# A nanobody against a Bacillales DUF1878 domain-containing protein

The starting design is a nanobody (VHH) that sits against a helix near the N-terminus of its target, a DUF1878 domain-containing protein from Bacillales. All structures here are predicted, and every change in binding is computed from them rather than measured.

Target sequence: MEEQELLDRLDFIEFRQRLLFENNSYARLLFDHEITREQSDRIYDLLDDFRNSIDNGEDVHHGSFEQRIYEIAPHTSGDYHFAESVAKINHERGSYEEVFEHLYGDAPKFQNYINNHNNN

Starting nanobody: EVQLVESGGGLVQPGGSLTLSCAASGFTFSSYIMAWYRQAPGKKRELVAGILFNGTALYMDSVKGRFTISRDNAKNSVYLQMNSLRAEDTAVYYCATLPYSGGKRNPVWGQGTLVTVSS

In silico complex, binder last:
Amino acid sequence: MEEQELLDRLDFIEFRQRLLFENNSYARLLFDHEITREQSDRIYDLLDDFRNSIDNGEDVHHGSFEQRIYEIAPHTSGDYHFAESVAKINHERGSYEEVFEHLYGDAPKFQNYINNHNNN
Amino acid sequence: EVQLVESGGGLVQPGGSLTLSCAASGFTFSSYIMAWYRQAPGKKRELVAGILFNGTALYMDSVKGRFTISRDNAKNSVYLQMNSLRAEDTAVYYCATLPYSGGKRNPVWGQGTLVTVSS
Repeated sequence: MEEQELLDRLDFIEFRQRLLFENNSYARLLFDHEITREQSDRIYDLLDDFRNSIDNGEDVHHGSFEQRIYEIAPHTSGDYHFAESVAKINHERGSYEEVFEHLYGDAPKFQNYINNHNNN
Repeated sequence: EVQLVESGGGLVQPGGSLTLSCAASGFTFSSYIMAWYRQAPGKKRELVAGILFNGTALYMDSVKGRFTISRDNAKNSVYLQMNSLRAEDTAVYYCATLPYSGGKRNPVWGQGTLVTVSS
């Protein structure tokens, strides 16, 4: 085993243990999709990028968000449900709410979720 | 802050055994991934083994089956049991934290302890 491979395995195992300990919906999403700490950090950077674009009045599209997720975590490529879940679960927990709303707010499949979240 | 002090190095014959200790001082030792590195004369420092807070350990192939890393979180200590020592194990051994462990980007290093394996 090469040195860098061993270091990466230690970091990955530690991160997965942290996700199990946290045991919230987002931690489970990351755990179930085998997301690394580095990939998780890059997903937060992506959410910040989209927040900044929205704040600047720029158009954002779910397709480009999903493509950026695939670039960060290539093993999720084509799994648009994972990308949707990243945005939606952050919205559920009160993080990056405007990102989900601008990307998916008009999607018919999310309208019941959105109505329940806003009314409660 | 974490400070690391290694001890237990010395002269041993090939095939012999030695136990290294690393005493840490500072808060939150139990949140750190700990490692042993070594540096032989004229060579770059190399990883030997790493250990998670819960005792899960990984080893480089050169020491696997001969060395055992362990930790005692109550004593803020990390150990390296070295068995079946060979001349190529001669090095200064360093205890270290790994990057991003305990929220710190950079590793913390000890001063090192010399192990000499010679007939």

Numbering is sequential along each chain and follows no antibody scheme. In the binder's CDR2, L58 rests on target L6, R9 and L10, and L52 on target L10 and I13. I33 in CDR1 meets target L10 and E14, while L98 in CDR3 touches target L7.

The framework takes part too. Binder L47 lies against target E3, L6 and L7 and makes a backbone hydrogen bond to E3. Binder M60 covers target E2, E3 and L6, and binder D61 hydrogen-bonds to the backbone of target M1.

Each round makes one swap in the running best, which at first is the starting nanobody.

## The leucine patch and target Q17

Round 1 tries L98D in CDR3, which is predicted to diminish binding sharply. The leucine lies against target L7, and with aspartate there is no reliable model of the complex. A charge is probably costly beside this nonpolar side chain, which cannot replace the water a carboxylate gives up.

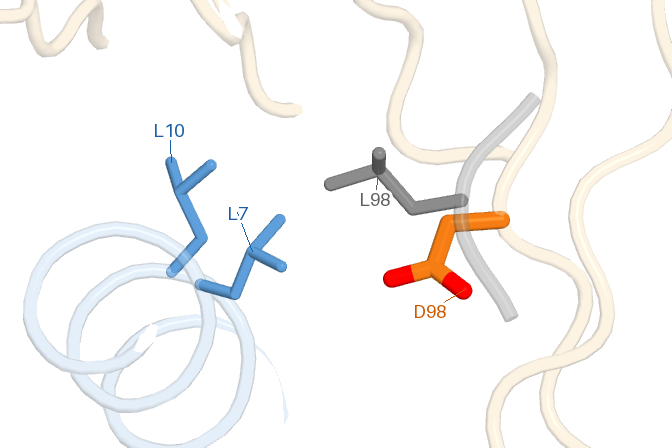
L98D near target L7 and L10, with the old side chain in gray, the new one in orange and target residues in blue. Only one of the repeated predictions is pictured each time, with dashes for its possible hydrogen bonds; only those that persist from model to model count as bonds in the text.

L58M, in CDR2, is predicted to be tolerated in round 2, with no clear gain, so leucine stays. Methionine holds on to target L6 and L10 but lets go of R9. Elsewhere, binder L98 picks up target L10 and binder M60 loses target E2. A flexible hydrophobic chain of similar size seems able to do leucine's job.

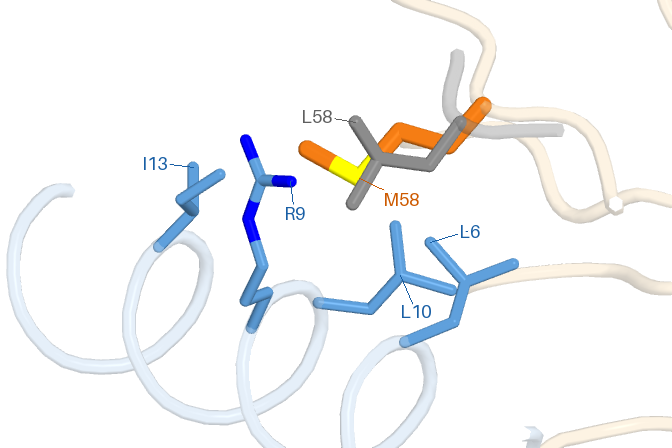
L58M with target L6, R9, L10 and I13.

With G50Y in round 3, predicted affinity decreases steeply. This CDR2 glycine only grazes target L10, and the tyrosine variant cannot be placed on the target with confidence. The likely reason is that glycine leaves room for the helix and a large ring takes that room away.

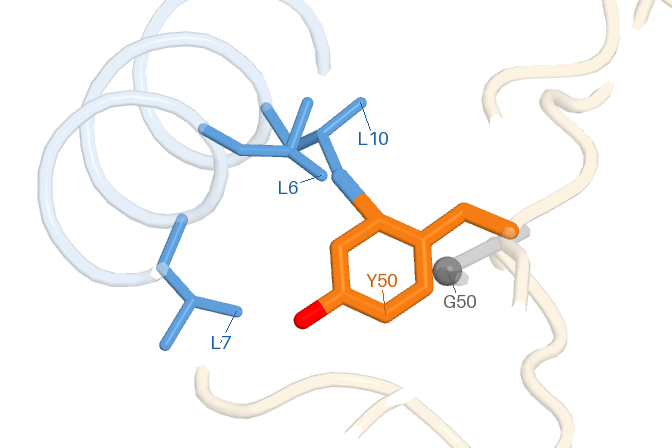
G50Y with target L6, L7 and L10.

Round 4 brings N54D, also in CDR2, and is predicted to boost binding. Asparagine only brushes target Q17, whereas aspartate forms a hydrogen bond with it. The side chains are nearly the same shape, so the benefit plausibly comes from the carboxylate being a stronger acceptor for the glutamine amide. N54D joins the running best.

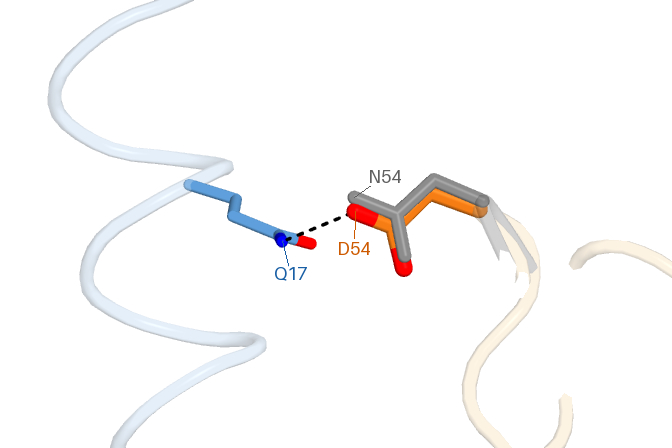
N54D beside target Q17.

## CDR1 and CDR2 around target L10

In round 5, L58Y is predicted to be severely damaging. Leucine fits against target L6, R9 and L10, but tyrosine yields no dependable arrangement of the two proteins. Its long, rigid ring may be too much for the space.

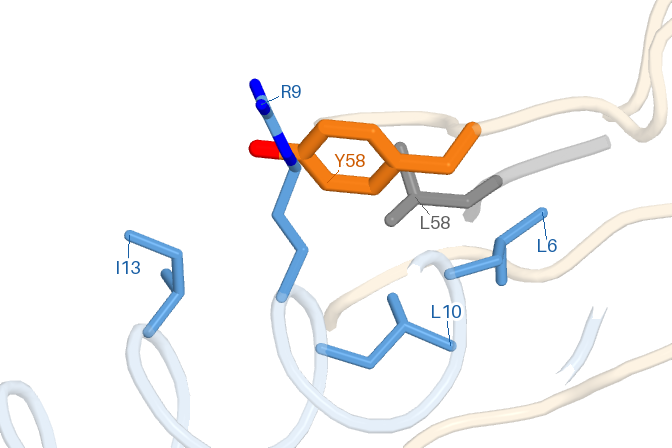
L58Y with target L6, R9, L10 and I13.

Round 6 puts a smaller residue at the same position, L58T, and predicted affinity decreases greatly. The model gives no trustworthy placement to compare with leucine's hold on target L6, R9 and L10. Threonine is shorter, more polar and branched next to the backbone, so it probably covers this surface poorly.

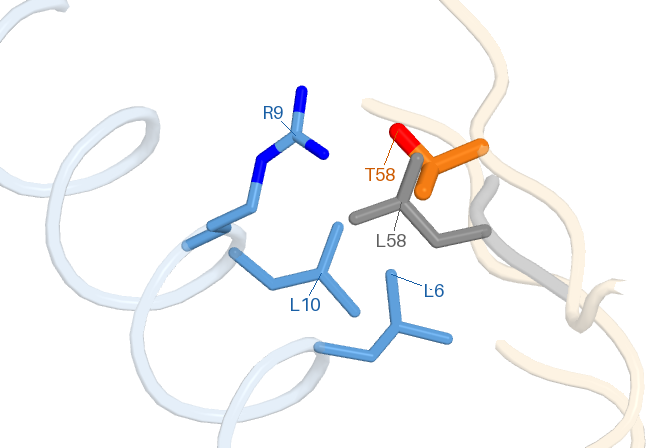
L58T with target L6, R9 and L10.

I51L, the CDR2 swap of round 7, leaves predicted affinity about level and is not kept. Isoleucine has only a glancing contact with target L10, and leucine makes no consistent contact. In CDR3, Y100 shifts from target E14 to D11, and R105 gains salt bridges to both, while binder L52 loses target E14. These changes bring no net benefit.

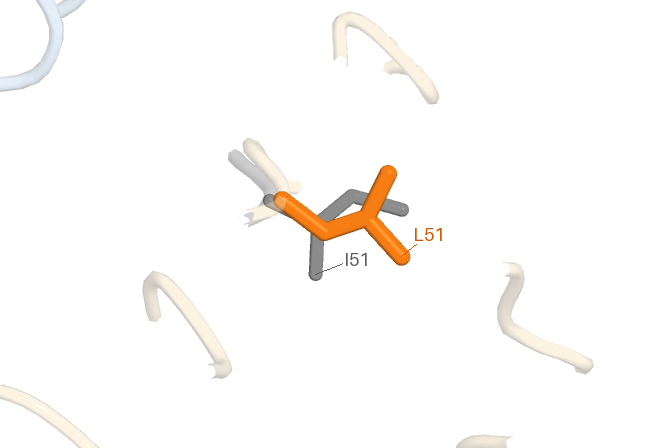
I51L, with no target residue near enough to be drawn.

Round 8 tests G50D, which is predicted to diminish binding drastically. Where glycine sits at the edge of target L10, aspartate leaves the complex without a convincing model. Since a small acid and a large aromatic fare alike, the position probably has little room for a side chain, and charge near the target's leucines may add to the cost.

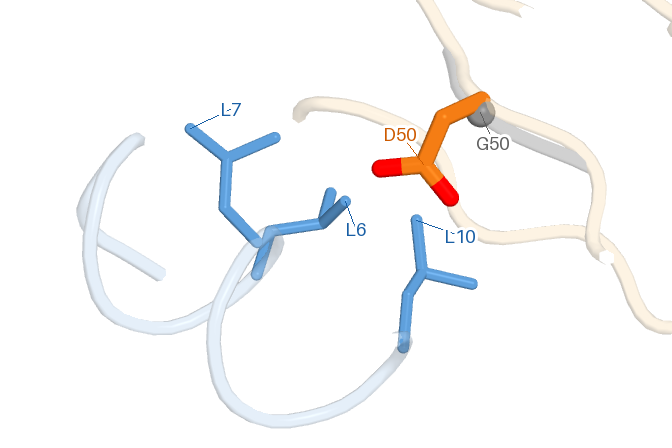
G50D laid onto the earlier design's pose, with target L6, L7 and L10.

The CDR1 swap I33M is predicted to be neutral in round 9. In the running best, isoleucine touches target L10. Methionine keeps that contact and also reaches target E14, while binder Y100 loses its own contact with E14. The gain and loss may cancel, and isoleucine stays.

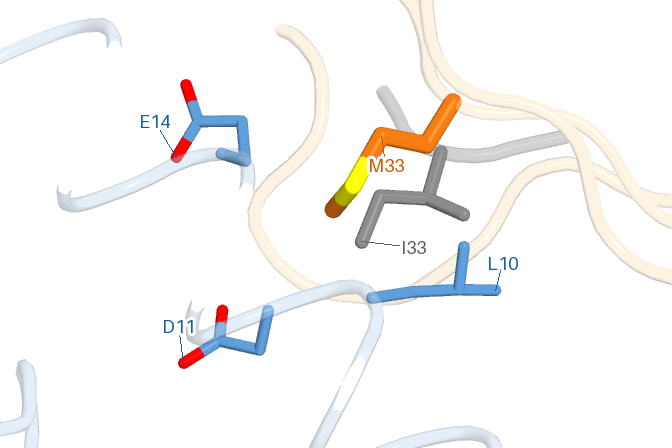
I33M with target L10, D11 and E14.

For L58F in round 10, predicted affinity decreases by a wide margin. Leucine's packing on target L6, R9 and L10 gives way to an uncertain placement of the binder. Phenylalanine lacks tyrosine's hydroxyl, which suggests that the ring itself is the trouble in both variants.

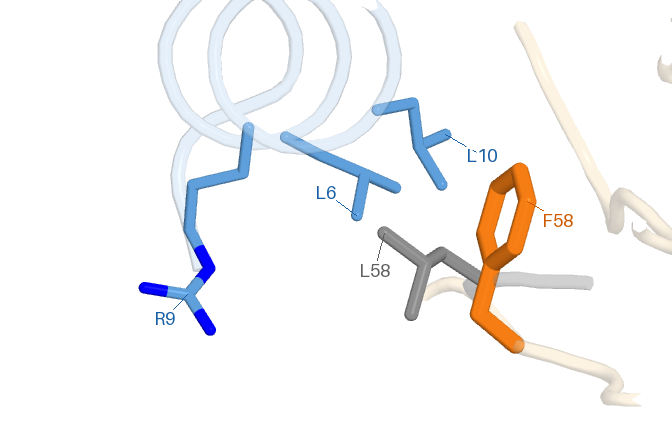
L58F with target L6, R9 and L10.

Round 11 tries leucine's isomer with L58I, and it is predicted to be highly damaging. Isoleucine still touches target L6 and L10 but misses R9. Binder I33 and L52 both come off target L10, and L52 also leaves target E14, although binder F53 gains target Q17 and binder L98 gains target L10.

Methionine also gives up target R9, at no clear cost, so that loss alone is an unlikely cause. More probably, a branch next to the backbone, as in threonine, disturbs how the neighboring residues sit on the helix.

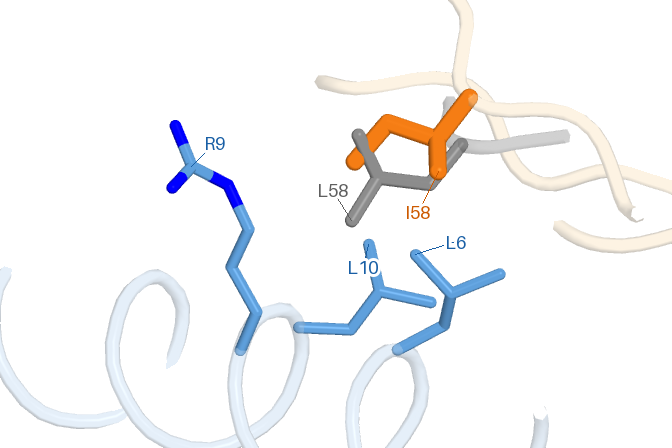
L58I with target L6, R9 and L10.

## The CDR2 tip and CDR3

In round 12, F53G removes an aromatic side chain from CDR2 and is predicted to be advantageous. Neither residue has a lasting contact with the target. The differences lie in CDR3, where R105 gains salt bridges to target D11 and E14, and Y100 loses target E14.

The same bridges appear with I51L without benefit, so the contacts do not fully explain the result. Glycine may let the loop bend more comfortably. The running best now carries F53G+N54D.

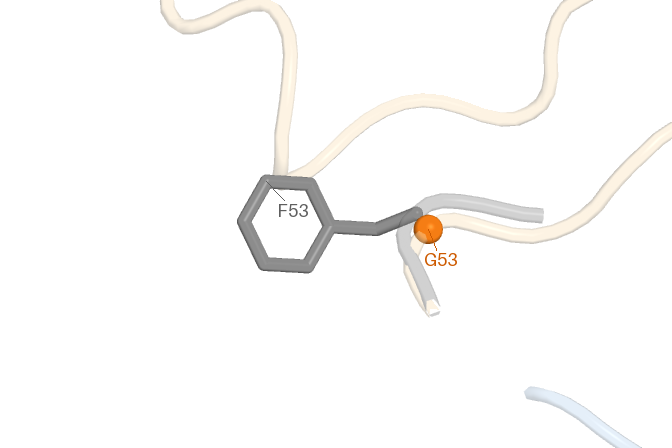
F53G, with no target residue close enough to be shown.

Predicted affinity decreases with L98F in round 13. In the running best, this CDR3 leucine only skims target L7, and phenylalanine presses against it more fully. The added contact does not account for the decline, though the larger ring may be awkward to accommodate. Leucine is retained.

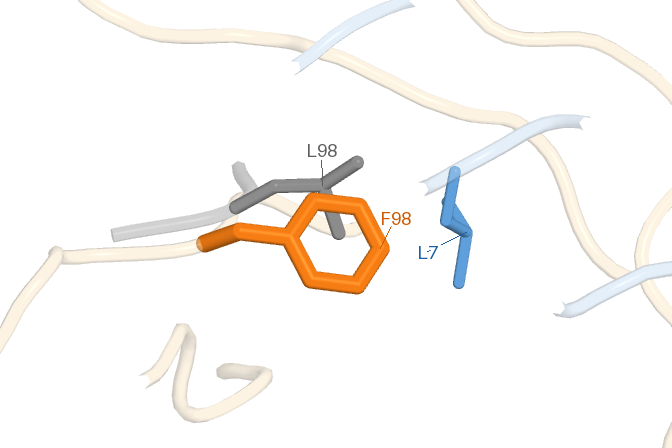
L98F beside target L7.

Round 14 makes the swap D54L, which is predicted to diminish binding. Aspartate's hydrogen bond to target Q17 disappears, and leucine hardly reaches that residue. A hydrocarbon side chain cannot accept the bond, consistent with this polar contact being useful.

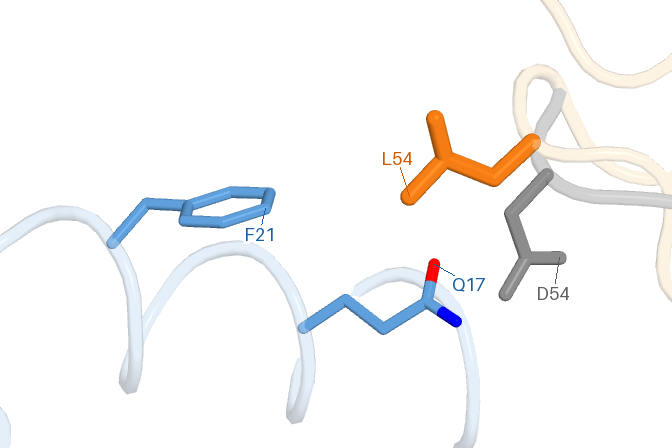
D54L with target Q17 and F21.

R105H in CDR3 is predicted to be tolerated in round 15, leaving the running best unchanged. Arginine forms salt bridges with target D11 and E14 but also brings its positive charge close to target R37. Histidine instead rests on target D11 and hydrogen-bonds to it. The new contact and relief from repulsion may roughly repay the lost bridges.

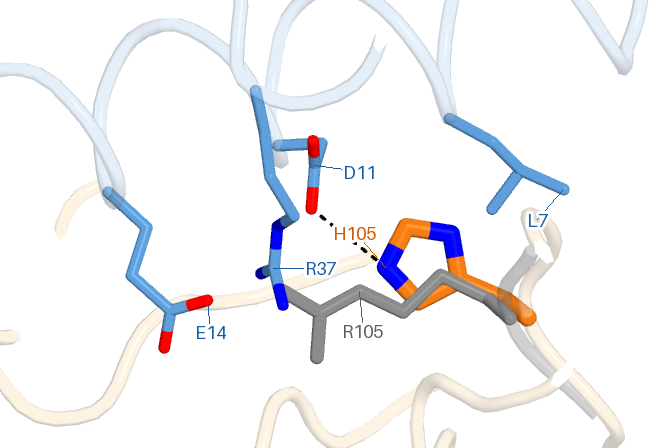
R105H with target L7, D11, E14 and R37.

With D54Q in round 16, predicted affinity decreases sharply. Glutamine loses the hydrogen bond to target Q17 and makes only faint contact there. Binder R105 also loses its bridges to target D11 and E14, along with its closeness to target R37, while binder L98 gains contact with target L7.

Asparagine, leucine and glutamine all miss the bond that aspartate makes, so a short, charged acceptor appears to suit this spot. The contacts do not settle why glutamine costs more than leucine.

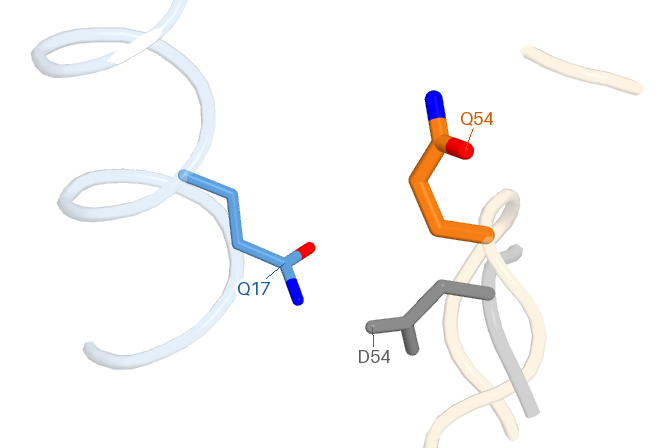
D54Q beside target Q17.

Round 17 tries R105L, which is predicted to boost binding. Arginine's salt bridges to target D11 and E14 go, as does its like-charge encounter with target R37. Leucine settles against target L7 and D11, and binder Y100 gains contact with D11 too.

Exposed salt bridges often contribute little because water competes for the charges. Histidine also eases the repulsion, so leucine's advantage may come from extending nonpolar packing to target L7. R105L is carried forward.

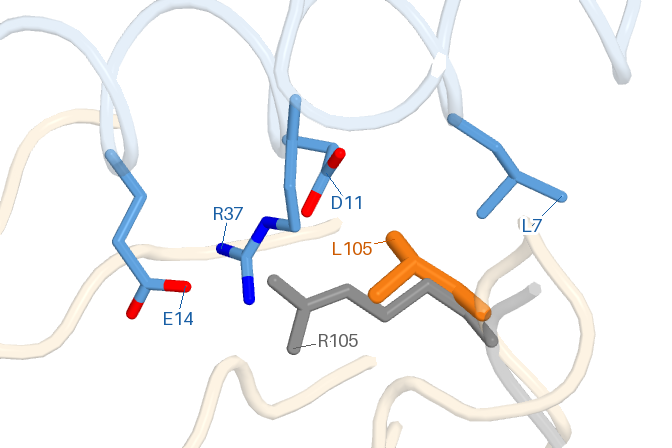
R105L with target L7, D11, E14 and R37.

## The whole interface

The best design overall is F53G+N54D+R105L. Its predicted affinity is far higher than that of the starting nanobody, and its interface is modelled with confidence.

Final nanobody: EVQLVESGGGLVQPGGSLTLSCAASGFTFSSYIMAWYRQAPGKKRELVAGILGDGTALYMDSVKGRFTISRDNAKNSVYLQMNSLRAEDTAVYYCATLPYSGGKLNPVWGQGTLVTVSS

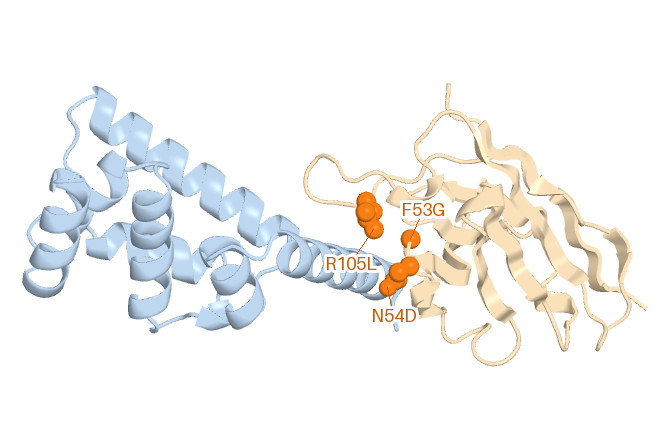
The final complex, with the target in pale blue, the binder in pale orange and the side chains that differ from the start as orange spheres.

## What this target wants from a binder

The predictions favor a close aliphatic fit over target L6, L7, L10 and I13, supplied by binder I33, L47, L52, L58, M60 and L105. Hydrogen bonds surround this patch: binder D61 and L47 hold target M1 and E3, respectively, and binder D54 holds target Q17. Binder Y100 bonds to target D41 while lying against target D11 and R37.

Shape matters especially at binder position 58, where leucine or methionine is preferred and the aromatic and beta-branched residues tried are predicted to be very damaging. Position 33 accepts isoleucine or methionine, and position 51 isoleucine or leucine. The models favor glycine at 50 and 53, aspartate at 54, and leucine at 98 and 105.

They argue against bulk or negative charge at binder positions 50 and 98, and against giving up the hydrogen bond to target Q17. At binder position 105, where the target's acids lie close to its R37, they prefer nonpolar packing to a salt-bridging arginine.